# Mutating a minibinder against an SGT1-like protein

The target is Protein SGT1-like from rosids, possibly a single domain of it.

Target sequence: MAVELERKAGVAFIDEDYKLAVELFSKALKIRPNNAELLASRAQANIMLHDYLEAVGDAIKAIQLDPSMAKAYLRKG

Starting binder: SRVERYARMLEGLRPPMRAAAIRLVAEGARGSGASPEAIERRADEIVDSLIGWKIENEMELPPIRQLRAALQ

The two are predicted to dock like this:
Amino acid sequence: MAVELERKAGVAFIDEDYKLAVELFSKALKIRPNNAELLASRAQANIMLHDYLEAVGDAIKAIQLDPSMAKAYLRKG
Amino acid sequence: SRVERYARMLEGLRPPMRAAAIRLVAEGARGSGASPEAIERRADEIVDSLIGWKIENEMELPPIRQLRAALQ
Repeated sequence: MAVELERKAGVAFIDEDYKLAVELFSKALKIRPNNAELLASRAQANIMLHDYLEAVGDAIKAIQLDPSMAKAYLRKG
Repeated sequence: SRVERYARMLEGLRPPMRAAAIRLVAEGARGSGASPEAIERRADEIVDSLIGWKIENEMELPPIRQLRAALQ
């Protein structure tokens, strides 16, 4: 059922219901606790809520689980 | 362009995200002997990843927008 929760969280995110998105991503993460993409998705919803400590915490875990997700997204100088 | 304006908005969020990242990385590195430079480098990597992931999500292809329209 984690895939269904993830889908519903994505719908909530699109609806700009970021609190619901975080809640649904959190439920999905209880089923798949080591899913780096779910952690990254929850981090993005938390940014929209201005919960930066929560967002960064999720990003740290995602990168620890899958270092290839670390991105140097930067504008070249 | 729209991408450049969006990226500029996200860069405005960099200071608070970086502060949070430094705090959390430093807390996790307590007692490990990590240098201040290593902590800051890790924190910048985390913030860059958050910004990059956020841009990728907001620049999602039309299927995401079609789903949004269907939801009203």

The structures and binding effects described here may be plausible, but all were computed and none measured.

## The two binder helices

The first mutant changed tyrosine 6 to phenylalanine and lysine 54 to arginine. Tyr6 had no steady target contact, while Lys54 lay against the target's Gln44 and Ile47. The predicted effect was strongly negative. No reliable binding pose emerged, so neither mutation could be singled out.

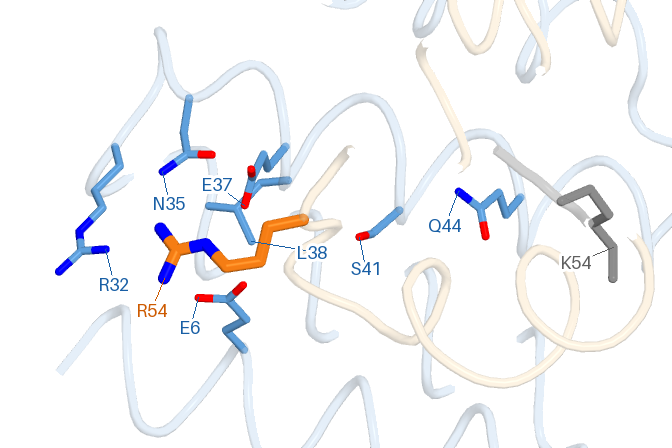
Lysine 54 to arginine, overlaid on the earlier pose near target Ser41 and Gln44, with the old side chain gray, the new one orange and target residues blue. Here and below, any dashes link polar atoms that lie close in one sampled model; the text counts only contacts that most of the models share.

Next came alanine 20 to isoleucine, arginine 23 to leucine and glutamate 45 to leucine. Ala20 had touched target Tyr52 and Leu53, Arg23 had touched Leu53, and Glu45 had grazed Ala70 and Lys71. This mutant was predicted to bind far more weakly. Its placement was uncertain, but branched isoleucine may have crowded a space suited to alanine.

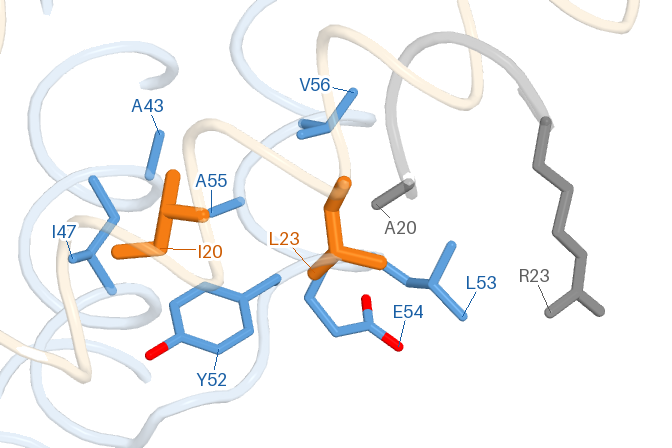
Alanine 20 to isoleucine and arginine 23 to leucine, overlaid on the earlier pose beside target Tyr52 and Leu53.

Arginine 23 to isoleucine was tried with glutamate 45 to aspartate and isoleucine 46 to phenylalanine. Besides the contacts of Arg23 and Glu45, this involved Ile46's packing against target Ile60. The modelled interface deteriorated sharply, leaving no dependable pose. An aromatic ring might fit poorly against Ile60, though any of the mutations could have been responsible.

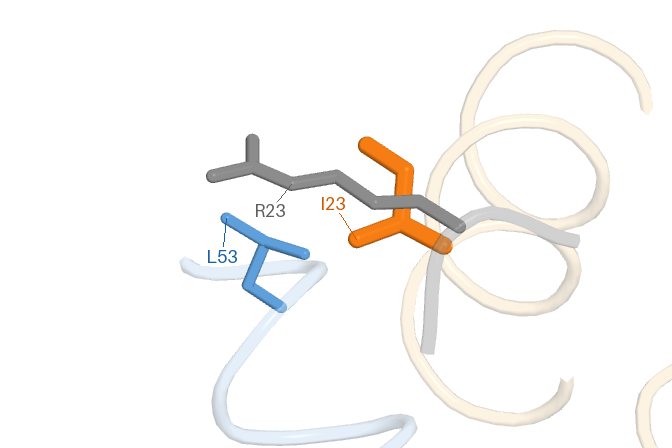
Arginine 23 to isoleucine, overlaid on the earlier pose next to target Leu53.

Another mutant combined leucine 50 to asparagine, glutamate 56 to glutamine and leucine 67 to proline. On the target, Leu50 had nestled among Ile47, Val56 and Ala59, Glu56 had brushed Lys71, and Leu67 had met Ile14. The combination was expected to hurt badly. The binder could not be placed with confidence, perhaps because asparagine put a polar amide in a hydrophobic patch or proline disrupted the second helix.

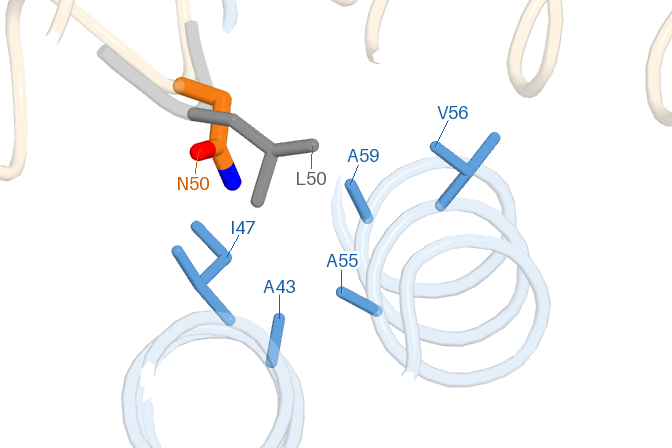
Leucine 50 to asparagine, overlaid on the earlier pose among target Ile47, Val56 and Ala59.

## Along the binder's second helix

Lysine 54 to tyrosine and leucine 67 to valine replaced side chains that had touched target Gln44 and Ile47, and Ile14, respectively. Predicted binding was essentially unchanged, and the starting design remained the incumbent, the best so far. Tyr54 kept only the Gln44 contact, while Val67 reached target Arg7, Gly10, Val11 and Ile14. Gains and losses may have balanced.

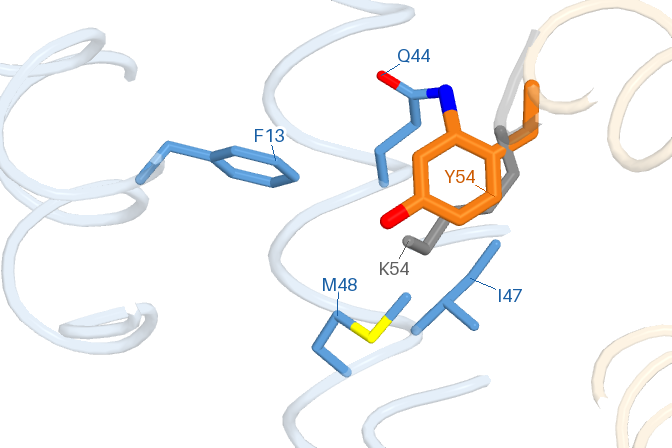
Lysine 54 to tyrosine near target Gln44 and Ile47.

Glycine 28 to glutamate accompanied serine 49 to tryptophan. Gly28 had no regular partner, and Ser49 had hydrogen-bonded to the backbone of target Lys71. The mutant was predicted to bind more tightly and became the incumbent. The pose shifted, with Trp49 covering target Ala40, Ala59, Ala62, Ile63, Met69 and Ala70, and the binder's Glu56 meeting target Tyr73. Glu28 only skimmed target Gln64, so burial of nonpolar surface by tryptophan seemed the likelier cause.

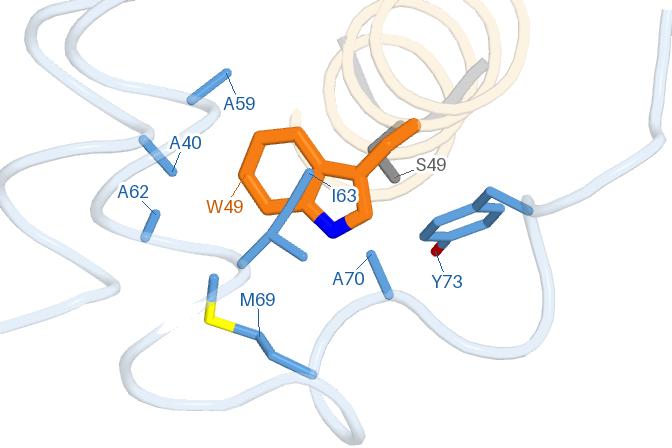
Serine 49 to tryptophan among target Ala59, Ile63, Met69 and Ala70.

That incumbent then received tryptophan 49 to valine, lysine 54 to alanine and proline 63 to arginine. Trp49 had filled the patch just described, Lys54 had leaned on target Gln44, and Pro63 had no steady contact. The modelled interface improved, and all three mutations were carried forward. Val49 touched target Ile63, Ala70 and Leu74, Ala54 grazed Gln44, and Arg63 found no lasting partner. The binder's Trp53 regained target Ala59, Ile63 and a hydrogen bond to the Met69 backbone, suggesting that the two tryptophans had competed for one hollow.

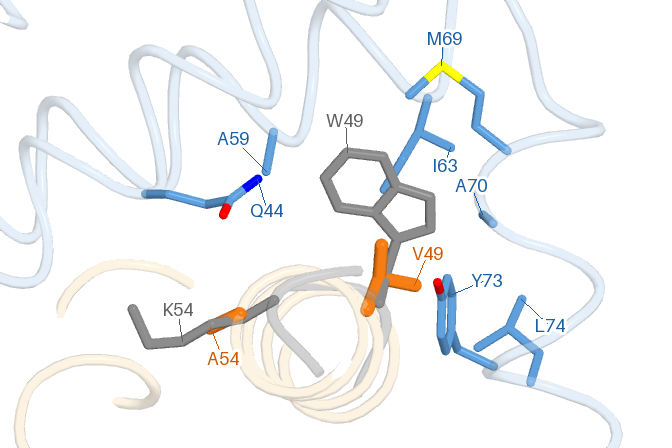
Tryptophan 49 to valine and lysine 54 to alanine, with target Gln44, Ile63, Ala70 and Leu74.

## The patch around target Tyr52 and Leu53

Methionine 17 to threonine was paired with arginine 42 to glutamate. Met17 had rested on target Ile47 and Tyr52, whereas Arg42 had only brushed Ile63. Far weaker binding was predicted, with no trustworthy pose. Short, polar threonine probably could not span methionine's hydrophobic contacts, although the charge reversal may also have mattered.

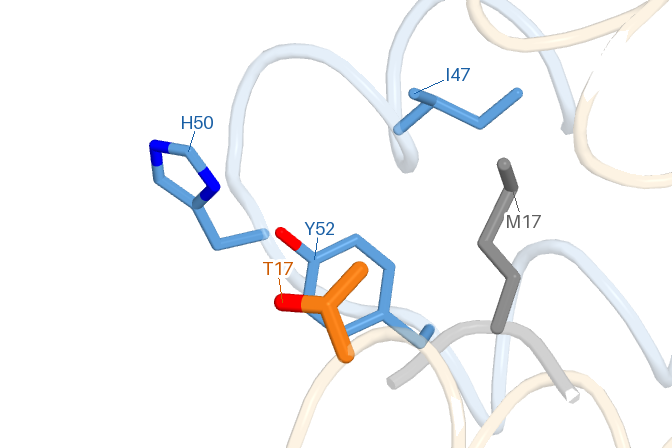
Methionine 17 to threonine, overlaid on the earlier pose by target Ile47 and Tyr52.

Alanine 20 to lysine and arginine 23 to isoleucine altered the binder's contacts with target Tyr52 and Leu53. The predicted effect was large and negative. Again no pose was reliable. Both larger residues tried at position 20 might have lacked room, but each came with the loss of Arg23, so the two effects could not be separated.

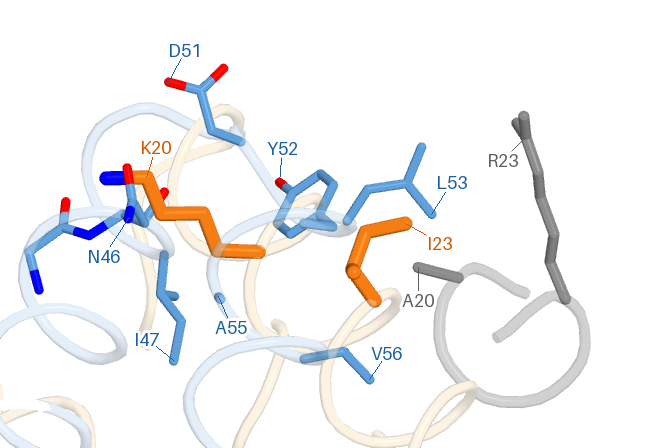
Alanine 20 to lysine and arginine 23 to isoleucine, overlaid on the earlier pose near target Tyr52 and Leu53.

## Target Gln44 and the neighboring hydrophobic surface

The following mutant changed tryptophan 53 to tyrosine, asparagine 57 to arginine and proline 62 to aspartate. Trp53 had contacted target Ala40, Ala59, Ile63, Met69 and Tyr73, with a hydrogen bond to the Met69 backbone. Asn57 had hydrogen-bonded to target Gln44, and Pro62 had no steady partner. Together the mutations were expected to help, making this the new incumbent.

Tyr53 stayed in the hollow, trading target Ile63 for Ala62 and giving up the backbone bond. Arg57 hydrogen-bonded to target Ser41, while Asp62 made no steady contact. The binder's Tyr6 now bonded to target Gln44, and its Leu10 reached Ile47. The smaller ring and relocated polar contact may have let the first helix settle closer.

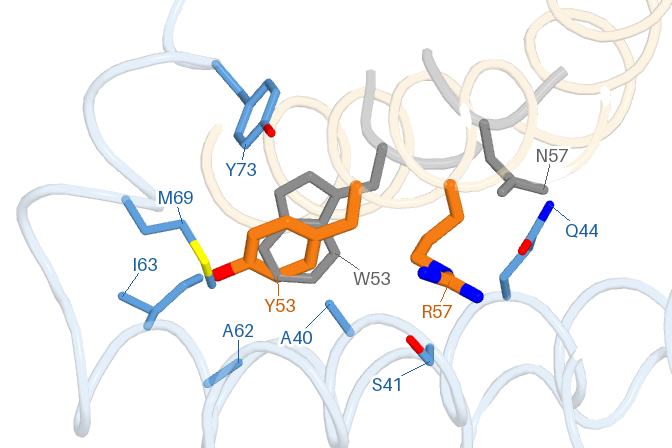
Tryptophan 53 to tyrosine and asparagine 57 to arginine, with target Ala40, Ser41, Gln44 and Met69.

Isoleucine 46 to alanine and glutamate 58 to asparagine shortened residues that had, respectively, packed against target Ile60 and hydrogen-bonded to Gln44. The modelled interface deteriorated greatly. Both replacements made only glancing contacts, and the binder's Tyr6 lost its packing on target Gln44 and Met48. Each position probably needed more reach.

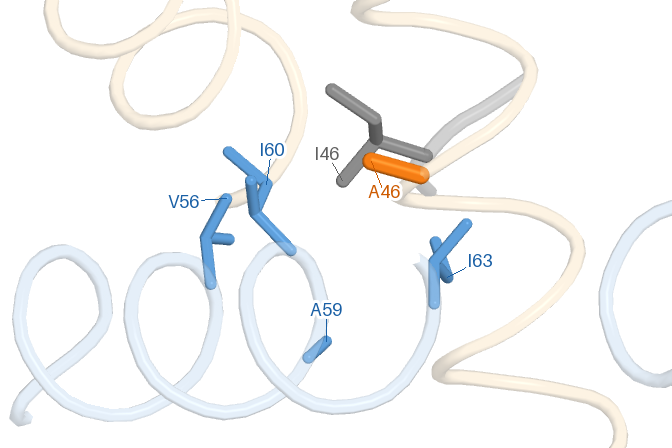
Isoleucine 46 to alanine facing target Val56, Ala59, Ile60 and Ile63.

Tyrosine 53 to tryptophan, alanine 54 to lysine and arginine 57 to asparagine restored three starting residues. Tyr53 had occupied the hollow, Ala54 had bonded through its backbone to target Gln44, and Arg57 had bonded to Ser41. This mutant was predicted to bind much more weakly. Trp53 recovered its bond to target Met69, and Lys54 and Asn57 both met Gln44. However, the binder's Tyr6 lost target Gln44 and its Leu10 lost Ile47, suggesting that the restored residues displaced the first helix.

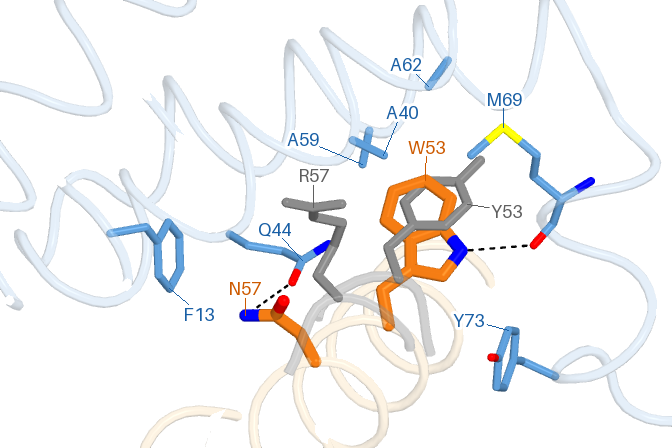
Tyrosine 53 to tryptophan and arginine 57 to asparagine near target Ala40, Gln44 and Met69.

Tyrosine 53 to tryptophan recurred with leucine 10 to aspartate and glutamate 56 to aspartate. Tyr53 had sat in its hollow, Leu10 on target Ile47 and Glu56 on Tyr73. The predicted effect was negative. Trp53 bonded to the target's Met69 backbone and Asp56 to Tyr73, but Asp10 lost steady contact and the binder's Tyr6 left target Gln44 and Met48. The new hydrogen bonds apparently did not repay the lost first-helix contacts.

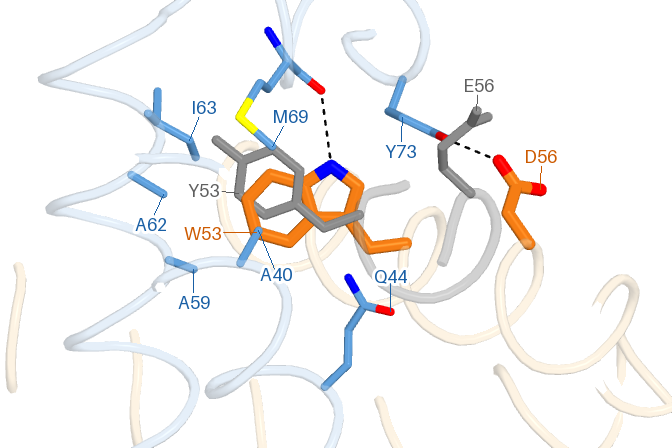
Tyrosine 53 to tryptophan and glutamate 56 to aspartate beside target Met69 and Tyr73.

A further mutant carried leucine 10 to isoleucine, leucine 50 to isoleucine and arginine 57 to glutamine. Both leucines had touched target Ile47, Leu50 also meeting Ala55, Val56 and Ala59, while Arg57 had bonded to Ser41. These mutations were expected to hurt. Ile10 barely reached Ile47, Ile50 lost Ala55, and Gln57 lay against Gln44 without the Ser41 bond. Side-chain shape, as well as hydrophobicity, may have mattered.

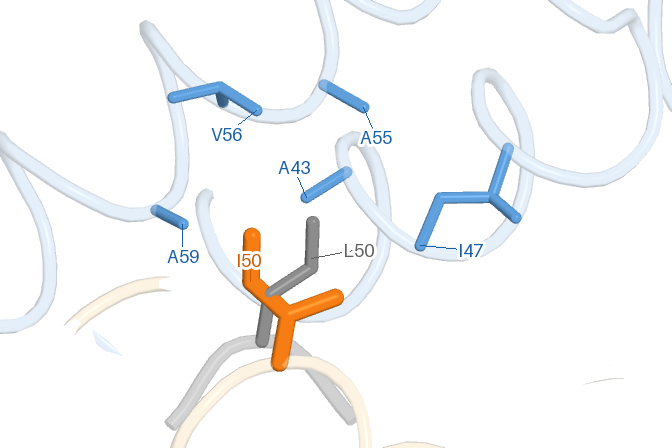
Leucine 50 to isoleucine against target Ile47, Ala55, Val56 and Ala59.

Glutamate 58 to aspartate came with leucine 61 to phenylalanine. Glu58 had hydrogen-bonded to target Gln44, and Leu61 had covered Gly10, Phe13 and Ile14. Weaker binding was predicted. Phe61 kept the same partners, but Asp58 only grazed Gln44. Like asparagine before it, aspartate was probably too short, though the added bulk at 61 could also have contributed.

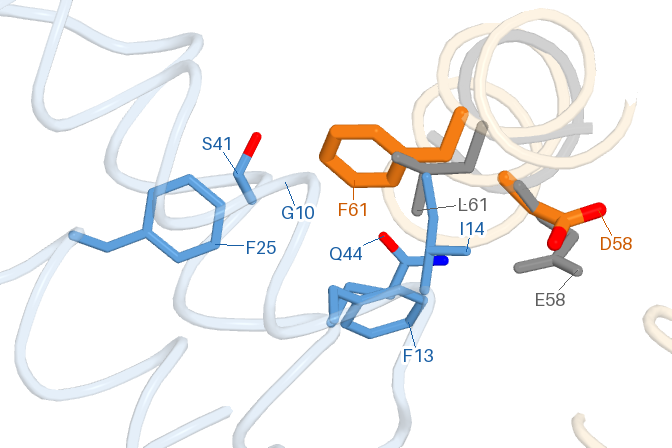
Glutamate 58 to aspartate and leucine 61 to phenylalanine, with target Gly10, Phe13, Ile14 and Gln44.

Methionine 9 to glutamine, proline 16 to aspartate and tyrosine 53 to arginine replaced residues lying on target Met48, on Tyr52 and in the hollow, respectively. The modelled interface deteriorated severely. Gln9 scarcely touched Met48, while Asp16 stayed on Tyr52. Arg53 formed a salt bridge with target Glu37 but left Ala59 and Ala62. That charge pair probably could not compensate for the lost nonpolar packing.

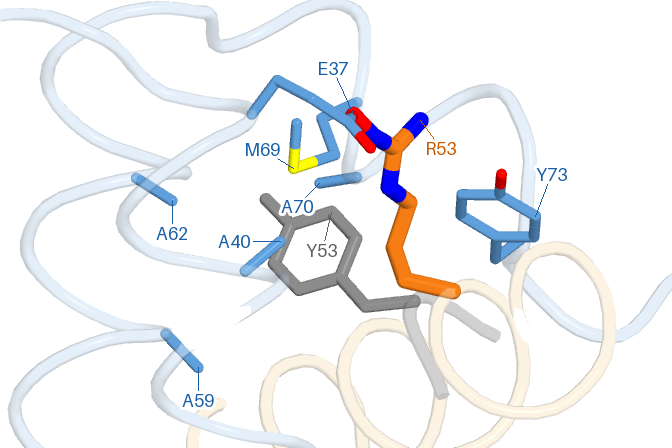
Tyrosine 53 to arginine among target Glu37, Ala40, Met69 and Tyr73.

## What the target asks of a binder

The best design was the incumbent that introduced Tyr53, Arg57 and Asp62, retaining Glu28, Val49, Ala54 and Arg63. It was predicted to bind far more tightly than the starting design, with a confidently modelled interface.

Final binder: SRVERYARMLEGLRPPMRAAAIRLVAEEARGSGASPEAIERRADEIVDVLIGYAIEREMELDRIRQLRAALQ

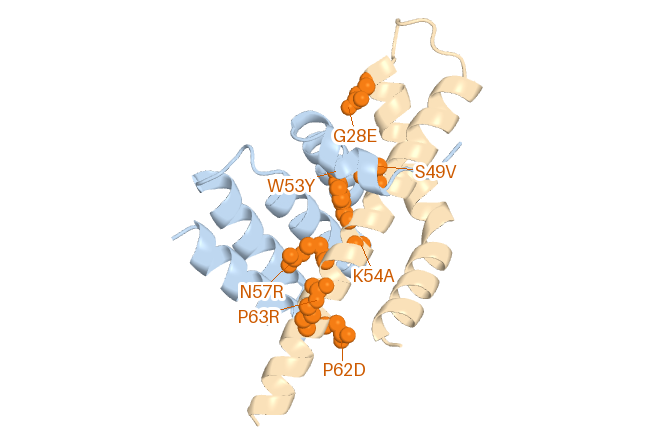
The final complex, with the target pale blue, the binder pale orange and side chains that differ from the start as orange spheres.

The predictions favored continuous hydrophobic cover of target Ile47, Tyr52, Leu53, Val56 and Ile60, supplied by the binder's Leu10, Met17, Ala20, Leu24, Ile46 and Leu50, with Arg23 alongside. They favored one aromatic residue in the hollow by target Ala59 and Met69, best supplied by Tyr53 beside a compact Val49. Around target Gln44 and Ser41, they preferred a small Ala54 and far-reaching hydrogen-bonding side chains: Tyr6, Arg57 and Glu58. The binder's Leu61, Ile64 and Arg65 covered target Ile14, and its Arg68 paired with Asp15.

Because mutations always came in groups, these preferences remain inferences. The predictions argued against enlarging binder position 20 while replacing Arg23, shortening 46 or 58, placing polar residues at 10, 17 or 50, and trading the aromatic ring at 53 for a charge.